Interviewer: The target is small archaeal modifier protein 3 from Methanosarcinales: MATVTVKLFANLREQAGKAKIEADGHDLKEVLNWLIEKHDGLEELIFDSKGLHPFIHVMVNGISVKDKDGLETILNDGDEIALFPPVSGG

The starting nanobody, numbered sequentially rather than by an antibody scheme, is: EVQLVESGGGLVQPGGSLTLSCAASGFTVSSYIMAWYRQAPGKKRELVAAIEPDGYTYYMDSVKGRFTISRDNAKNSVYLQMNSLRAEDTAVYYCARFTSDPDDSISWGQGTLVTVSS

Predicted complex (target, then binder):
């Protein structure tokens, strides 16, 4: 169980009403599940019917989770999770 | 065609400063989340700083207070001001645009090398 910081950007920040949230979890999946339970409206912005929304950028300490173990990425105390939704011009 | 062209890299001593520039074409920088990433030899590419359309900024902890991301909408350009440079800042720095394109979720520039060495 690690204590981590979740940073929310763009419409995720607006929906949550906060840019920064402290969370506890063993892995990314646990932290994100806690996050959507505590903050109405984040679930559909972060997940689709098959898992993580394909266009959301999820970073752990600046490294994309696609270059790690995805939702199963193990977290350590002091880790930073950043969630960037796509913002397209247009 | 979308293009991102970085410039401003070079050799600098520890404690020194550099300004990186990213000239964009084919899109308007203020309509997207724009970012700087870096990749040191043998390491994975990591997000360094980002700027949202509304001007909200992000910095990784190790660069906070030393680096500043900014944008000039008239020149359609994004900048990274790097101060108090350290050896661990040595990397190829990339300008990036976050997209909703299913085939390419990030548009990348070619990169500019920054070397911090005595």
């Amino acid at each position: 169980m690690a204590t981590v910081t979740v940073k929310l950007f763009a419409n995720l920040r607006e929906q949550a009403g906060k840019a920064k949230i402290e969370a506890d979890g063993h892995d990314l999946k646990e932290v994100l599940n806690w996050l959507i339970e505590k903050h109405d409206g984040l679930e559909e912005l972060i997940f689709d019917s098959k898992g993580l929304h394909p266009f959301i950028h999820v970073m752990v300490n600046g490294i994309s989770v696609k270059d790690k173990d995805g939702l199963e990425t193990i977290l350590n105390d002091g880790d930073e999770i950043a969630l960037f939704p796509p913002v397209s011009g247009g | 065609e979308v293009q991102l062209v970085e410039s401003g890299g070079g050799l600098v001593q520890p404690g020194g400063s550099l300004t990186l520039s990213c000239a964009a074409s084919g899109f308007t920088v203020s309509s997207y989340i724009m970012a700087w990433y870096r990749q040191a030899p043998g390491k994975k590419r990591e997000l360094v700083a980002a700027i949202e359309p509304d001007g909200y900024t992000y910095y990784m902890d190790s660069v906070k207070g030393r680096f500043t991301i900014s944008r000039d909408n008239a020149k359609n350009s994004v900048y990274l001001q790097m101060n108090s440079l350290r050896a661990e800042d040595t990397a190829v720095y990339y300008c990036a645009r976050f997209t909703s394109d299913p085939d390419d979720s990030i548009s990348w520039g070619q990169g500019t090398l920054v070397t911090v060495s005595s």

Every structure and binding effect here is predicted, not measured.

The first step changes the binder with Tyr56Asp, Phe98Tyr and Pro102Asp. What happens?

Designer: Predicted binding is reduced. In the starting binder, Tyr56 in CDR2 rests against the target's Phe9 and Arg13. In CDR3, Phe98 meets target His57 and Phe84, and Pro102 meets target Phe55. Making all three more polar may weaken that packing, but the variant cannot be placed reliably, so its contacts are unknown.

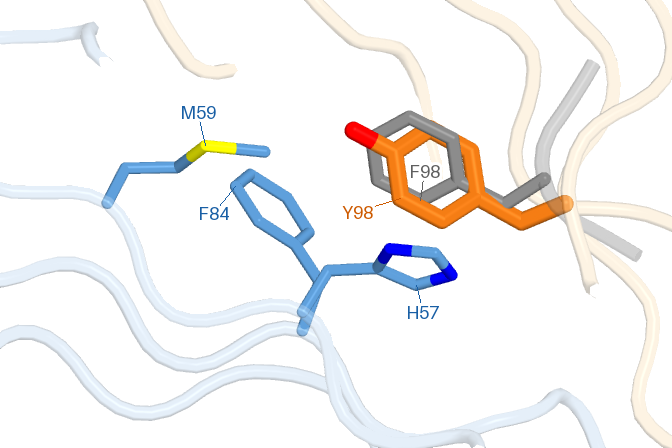
Phe98Tyr is shown with the old side chain in gray, the new one in orange, and target His57, Met59 and Phe84 in blue. Only one of the repeated predictions is pictured each time, with dashes for its possible hydrogen bonds; the text counts only contacts that most of the models share.

Interviewer: What about Tyr56Asp with Ser100Asp and Ser105Leu?

Designer: That ranks worse than the start. Binder Ser100 originally lies against target Pro86, while Ser105 only grazes target His57 and Lys66. No dependable complex emerges. Losing the binder's Tyr56 ring is a possible cause, though it isn't isolated.

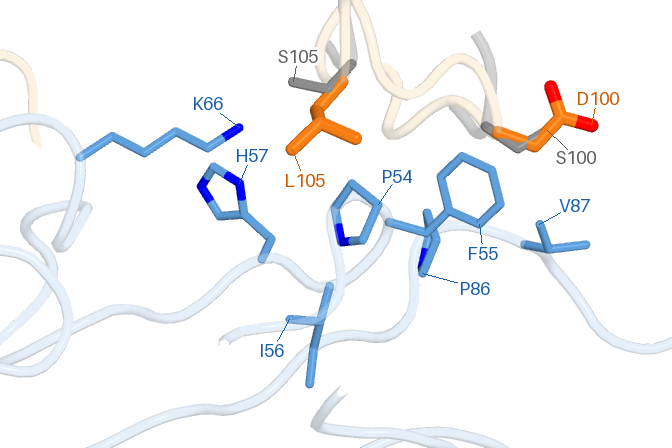
Ser100Asp and Ser105Leu appear near target Phe55, His57, Lys66 and Pro86.

Interviewer: And Ser31Thr, Tyr56Glu and Asp101Phe?

Designer: Predicted affinity is far lower, and the binding geometry is uncertain. Binder Ser31 only brushes the target's tail, from Val87 to Gly89, and binder Asp101 has no steady partner. That casts suspicion on position 56, where a longer acid may be no substitute for an aromatic ring.

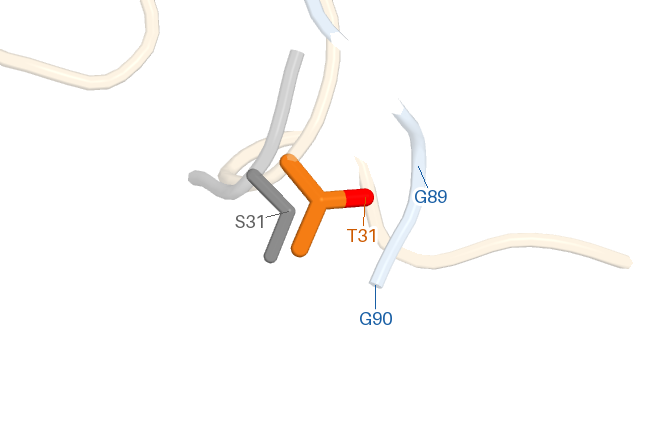
Ser31Thr is drawn with target Gly89 and Gly90.

Interviewer: How do Tyr56Asp, Tyr58Trp and Ser105Gly fare?

Designer: They underperform badly in silico. Binder Tyr58 starts out against target Lys7, Phe9, Glu80 and Phe84, hydrogen bonding to Glu80. Tryptophan is bulkier and lacks the hydroxyl, so it may fit these strands poorly, but there is no trustworthy structure to check.

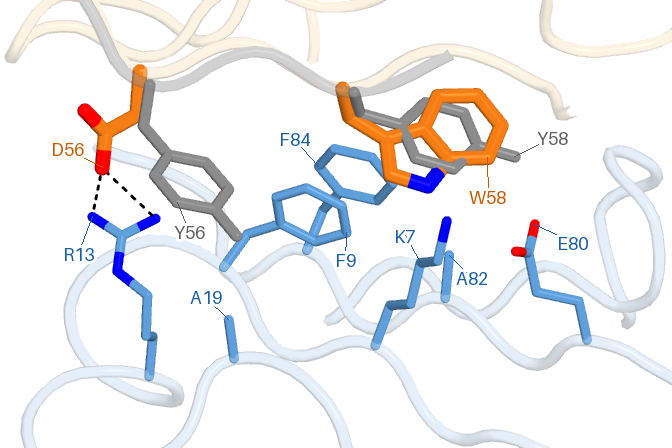
Tyr58Trp and Tyr56Asp are shown with target Lys7, Phe9, Arg13, Glu80 and Phe84.

Interviewer: Next come Ala50His, Glu52Trp and Ser105Tyr.

Designer: These are predicted to diminish binding greatly. The binder's small Ala50 sits against target Phe84, and its Glu52 forms a salt bridge with target Arg13 and a hydrogen bond to the Ala10 backbone. The variant has no clear placement. Plausibly, the larger rings crowd this patch just as it loses its complementary charge.

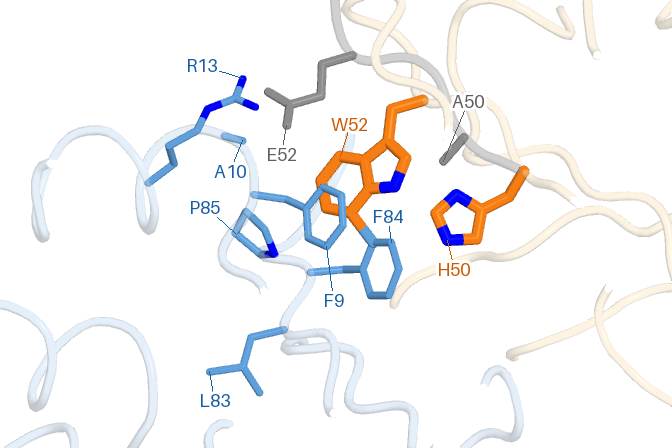
Glu52Trp and Ala50His appear beside target Phe9, Ala10, Arg13 and Phe84.

Interviewer: What do Ser100Tyr and Ser105Glu do?

Designer: The pair ranks far worse, so the start remains the running best. A large ring replaces the serine beside target Pro86, and an acid replaces the one near target Lys66. With no reliable model of the new contacts, the cause stays open.

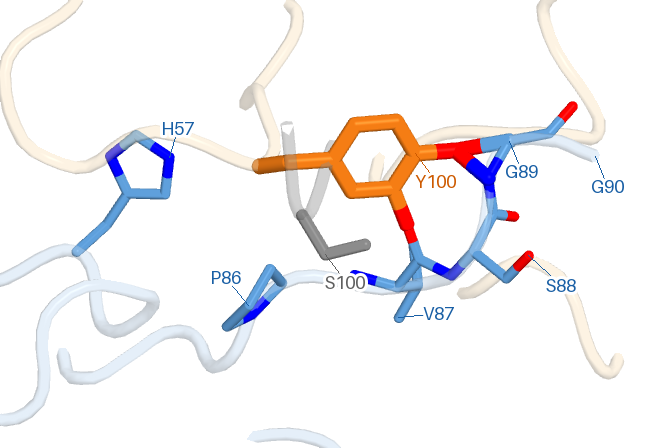
Ser100Tyr is shown with target His57 and Pro86 through Gly90.

Interviewer: Then Ser31Val, Glu52Asp and Ser105Thr?

Designer: Predicted binding is improved, and this becomes the running best. Binder Asp52 keeps the bonds to target Arg13 and Ala10 with a shorter side chain, which may cost less flexibility to hold in place. Binder Thr105 gains a backbone hydrogen bond to target His57, while Val31 still only skims the target's tail. Elsewhere, binder Lys64 gains a salt bridge with target Glu80, and binder Tyr58 trades target Lys7 for Ala82 and the Gly62 backbone. No single change can take the credit.

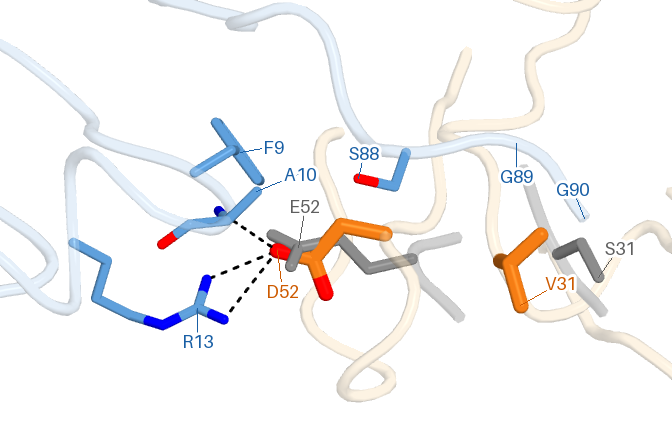
Glu52Asp and Ser31Val are drawn with target Phe9, Ala10, Arg13 and Ser88.

Interviewer: On that design, what comes of Thr57Phe, Phe98His and Ser100Asp?

Designer: They are predicted to boost binding, and all three carry forward. Binder His98 keeps a ring against target His57 and Phe84, and Phe57, like the threonine, hardly reaches target Phe9. Binder Asp100 loses the hydrogen bond that the serine makes to the target's Val87 backbone in the previous design. These contacts don't explain the gain well, although binder Lys44 and Asp54 add packing against target Ile63 and Arg13, respectively.

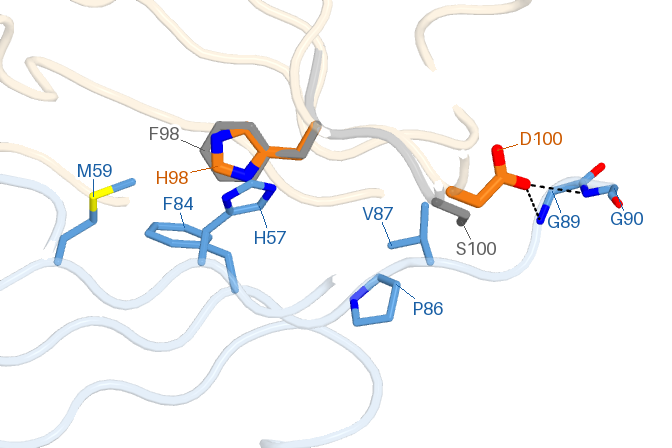
Ser100Asp and Phe98His appear with target His57, Phe84, Val87 and Gly89.

Interviewer: How about Asp52Glu, Asp100Ser and Ile106Val?

Designer: That ranks far worse than the running best. Binder Glu52 retains the bonds to target Ala10 and Arg13, and Ser100 rests on target Pro86, but the shorter Val106 nearly loses touch with target His57. The bridge from binder Lys64 to target Glu80 also disappears. Either loss could contribute.

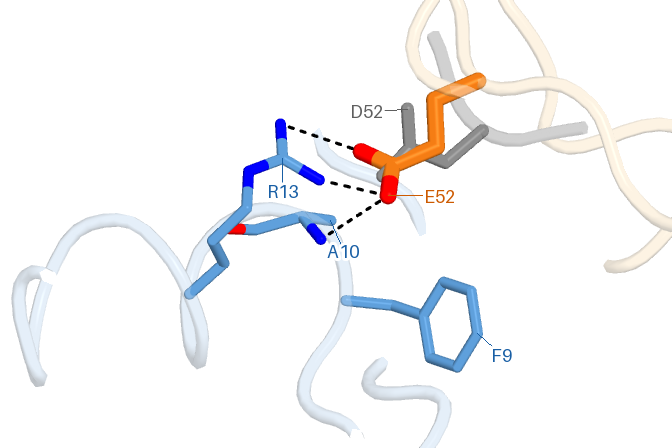
Asp52Glu is shown beside target Phe9, Ala10 and Arg13.

Interviewer: And Val31Ser, His98Trp and Ile106Val?

Designer: Predicted affinity is much lower. Binder Trp98 reaches target Met59 as well as His57 and Phe84, while binder Ser31 stays peripheral. However, Val106 again falls short of packing against target His57, and binder Thr105 loses its backbone hydrogen bond there. Added ring surface may not make up for a looser hold on that histidine.

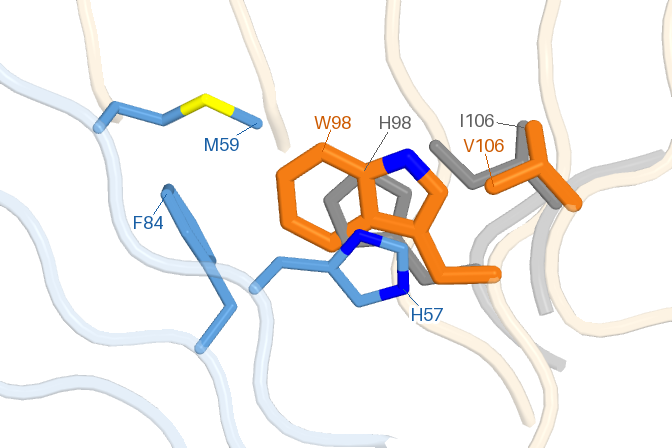
His98Trp and Ile106Val are drawn with target His57, Met59 and Phe84.

Interviewer: What follows from Asp52Glu, Pro53Tyr and Ile106Leu?

Designer: The variant underperforms in silico. Binder Leu106 preserves contact with target His57, and Tyr53 touches target Gly90 as well as Val87. Binder Glu52 keeps its polar bonds, but its neighbours Asp54 and Tyr56 lose packing against target Arg13 and Phe9, respectively. The longer acid may unsettle CDR2, as might removing the rigid proline.

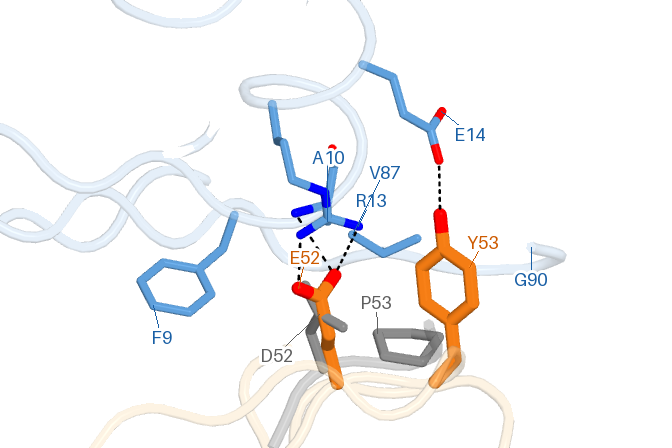
Asp52Glu and Pro53Tyr appear with target Phe9, Arg13, Val87 and Gly90.

Interviewer: Now Asp52Gly, Asp54Glu and Asp100Glu?

Designer: Predicted binding is sharply reduced, with no credible bound arrangement. Two changes lengthen acids, while glycine removes the binder side chain that engages target Ala10 and Arg13. I suspect that missing anchor, though the effects can't be separated.

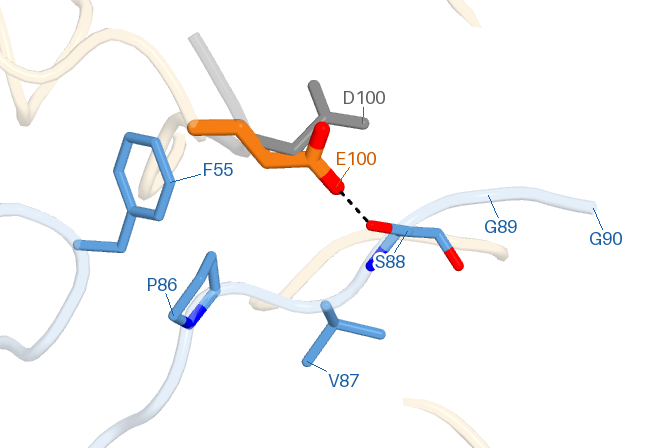
Asp100Glu is shown with target Phe55 and Pro86 through Gly90.

Interviewer: What about Ile33Tyr, Asp52Tyr and Thr105Asn?

Designer: They rank far worse, and the binder's position is unresolved. In the running best, Ile33 nestles against target Phe84 and Val87, where tyrosine may be too large. Binder Tyr52 also cannot supply the charge that pairs with target Arg13.

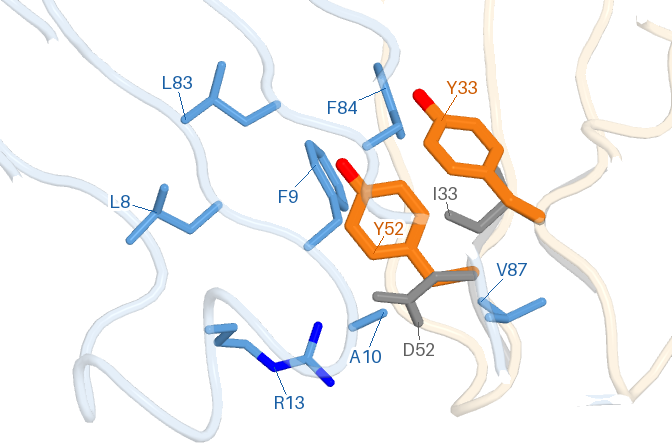
Asp52Tyr and Ile33Tyr are overlaid on the earlier design's pose, near target Ala10, Arg13, Phe84 and Val87.

Interviewer: How do His98Phe, Asp100Ser and Thr105Tyr compare?

Designer: Predicted affinity is lower. Binder Tyr105 spreads across target Pro54, Phe55, His57 and Lys66, keeping the backbone bond to His57 and adding a hydrogen bond to Lys66. Binder Phe98 retains the same partners, and Ser100 makes only glancing contacts. The richer contacts don't explain the decline, a reminder that touching more surface need not help.

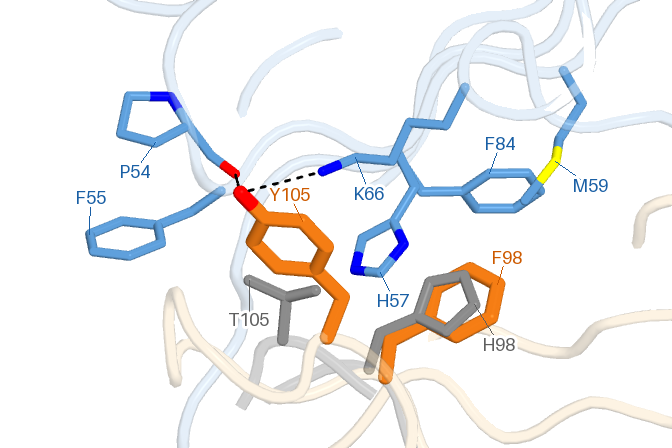
Thr105Tyr and His98Phe are drawn with target Pro54, Phe55, His57, Lys66 and Phe84.

Interviewer: And Asp54Gln with Pro102Gly?

Designer: This pair strongly outperforms the running best in silico and replaces it. Binder Asp54 forms a salt bridge with target Arg13 but sits close to the negatively charged Glu14 on the same helix. Neutral Gln54 hydrogen bonds to both, plausibly relieving repulsion. Binder Gly102 largely lets go of target Phe55, while binder Asp100 gains packing and a hydrogen bond with target Ser88. A more flexible CDR3 might therefore contribute too.

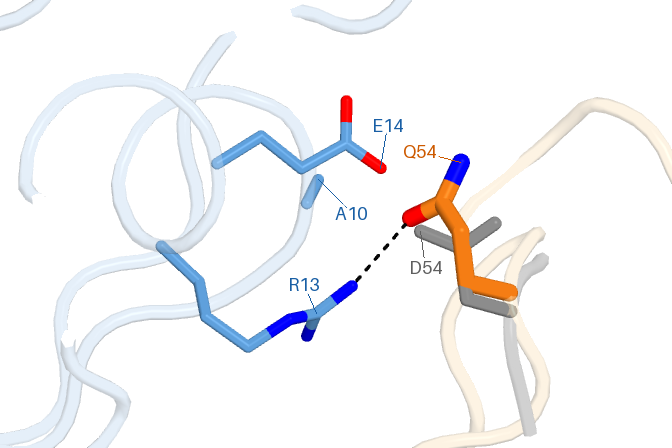
Asp54Gln appears beside target Ala10, Arg13 and Glu14.

Interviewer: From there, what do Gln54Asp and Tyr56Asp give?

Designer: They are predicted to diminish binding. Binder Asp56 keeps contact with target Arg13 and adds a salt bridge, but binder Asp54 gives up glutamine's hydrogen bonds and returns a negative charge near target Glu14. Pairing with the arginine seems insufficient to offset that and the lost ring.

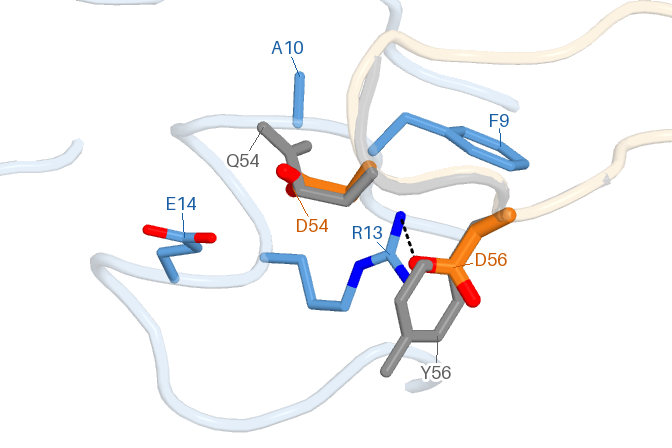
Gln54Asp and Tyr56Asp are shown with target Phe9, Arg13 and Glu14.

Interviewer: Then Asp52Asn, Tyr56Asp and Thr105Leu?

Designer: Predicted affinity is far lower, and no convincing complex forms. Asparagine keeps roughly the shape of binder Asp52 but lacks its charge, and the Tyr56 ring is gone again. In the running best, Thr105 also lies against target Phe55 and hydrogen bonds to Lys66, a partly polar setting that may suit leucine less.

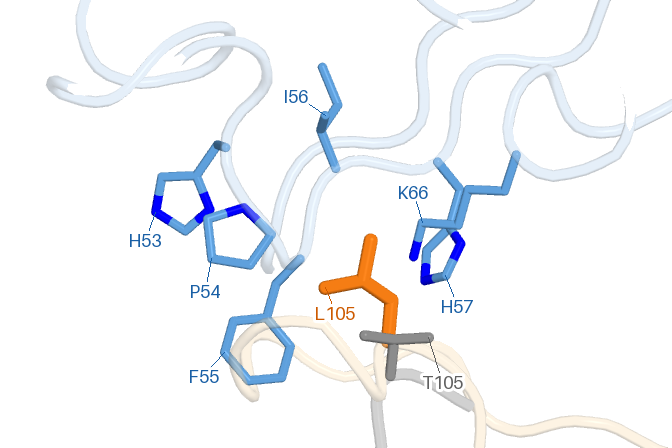
Thr105Leu is overlaid on the earlier design's pose, near target Phe55, His57 and Lys66.

Interviewer: What happens with Val31Ser, Gln54Asp and Thr105Trp?

Designer: Predicted binding is greatly reduced. Binder Ser31 loses the contact valine now makes with target Gly89. Binder Asp54 regains its bridge to target Arg13, along with the like charge of Glu14 nearby. Binder Trp105 lies against target His57 and Lys66 and keeps the backbone bond, but loses the hydrogen bond to Lys66. Each could play a part.

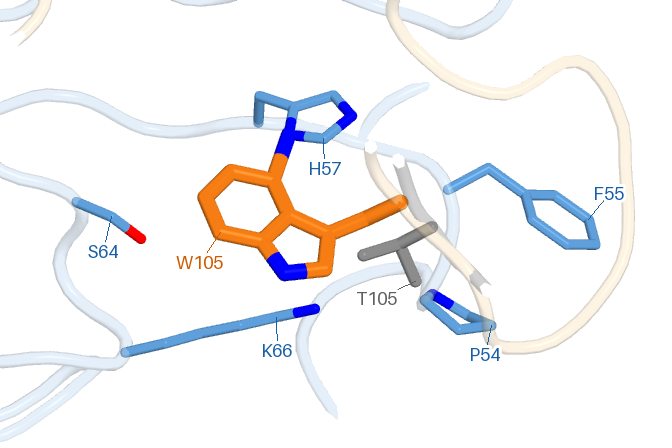
Thr105Trp is drawn with target Phe55, His57 and Lys66.

Interviewer: Which design is best overall?

Designer: The one combining Ser31Val, Glu52Asp, Asp54Gln, Thr57Phe, Phe98His, Ser100Asp, Pro102Gly and Ser105Thr, which ranks far better than the start in the predictions: EVQLVESGGGLVQPGGSLTLSCAASGFTVSVYIMAWYRQAPGKKRELVAAIDPQGYFYYMDSVKGRFTISRDNAKNSVYLQMNSLRAEDTAVYYCARHTDDGDDTISWGQGTLVTVSS

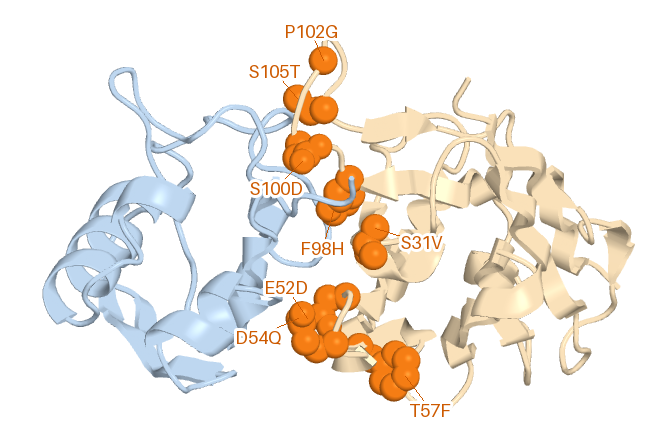
The whole final complex shows the target in pale blue and the binder in pale orange, with side chains that differ from the start as orange spheres.

Interviewer: So what does this target want from a binder?

Designer: The changes come in groups, so single-position preferences are inferences. In the binder's CDR2, the predictions favor a short acid at 52 for target Ala10 and Arg13, and a neutral hydrogen-bonding side chain at 54 for target Arg13 and Glu14. They favor keeping Tyr56 against target Arg13, and Tyr58 against target Phe9, Ala82 and Phe84.

In CDR3, they favor a modest ring at 98 and isoleucine at 106 against target His57, aspartate at 100 by target Ser88, glycine at 102, and a small polar threonine at 105 by target His57 and Lys66. Binder Ile33, Leu47 and Ala50 cover target Phe84, while framework Tyr37 and Lys44 meet target Met59 and Ile63.

The predictions disfavor combinations that remove the binder's charge at 52, put acids at 54 or 56, shorten 106, or add bulky rings at 33, 50, 100 or 105.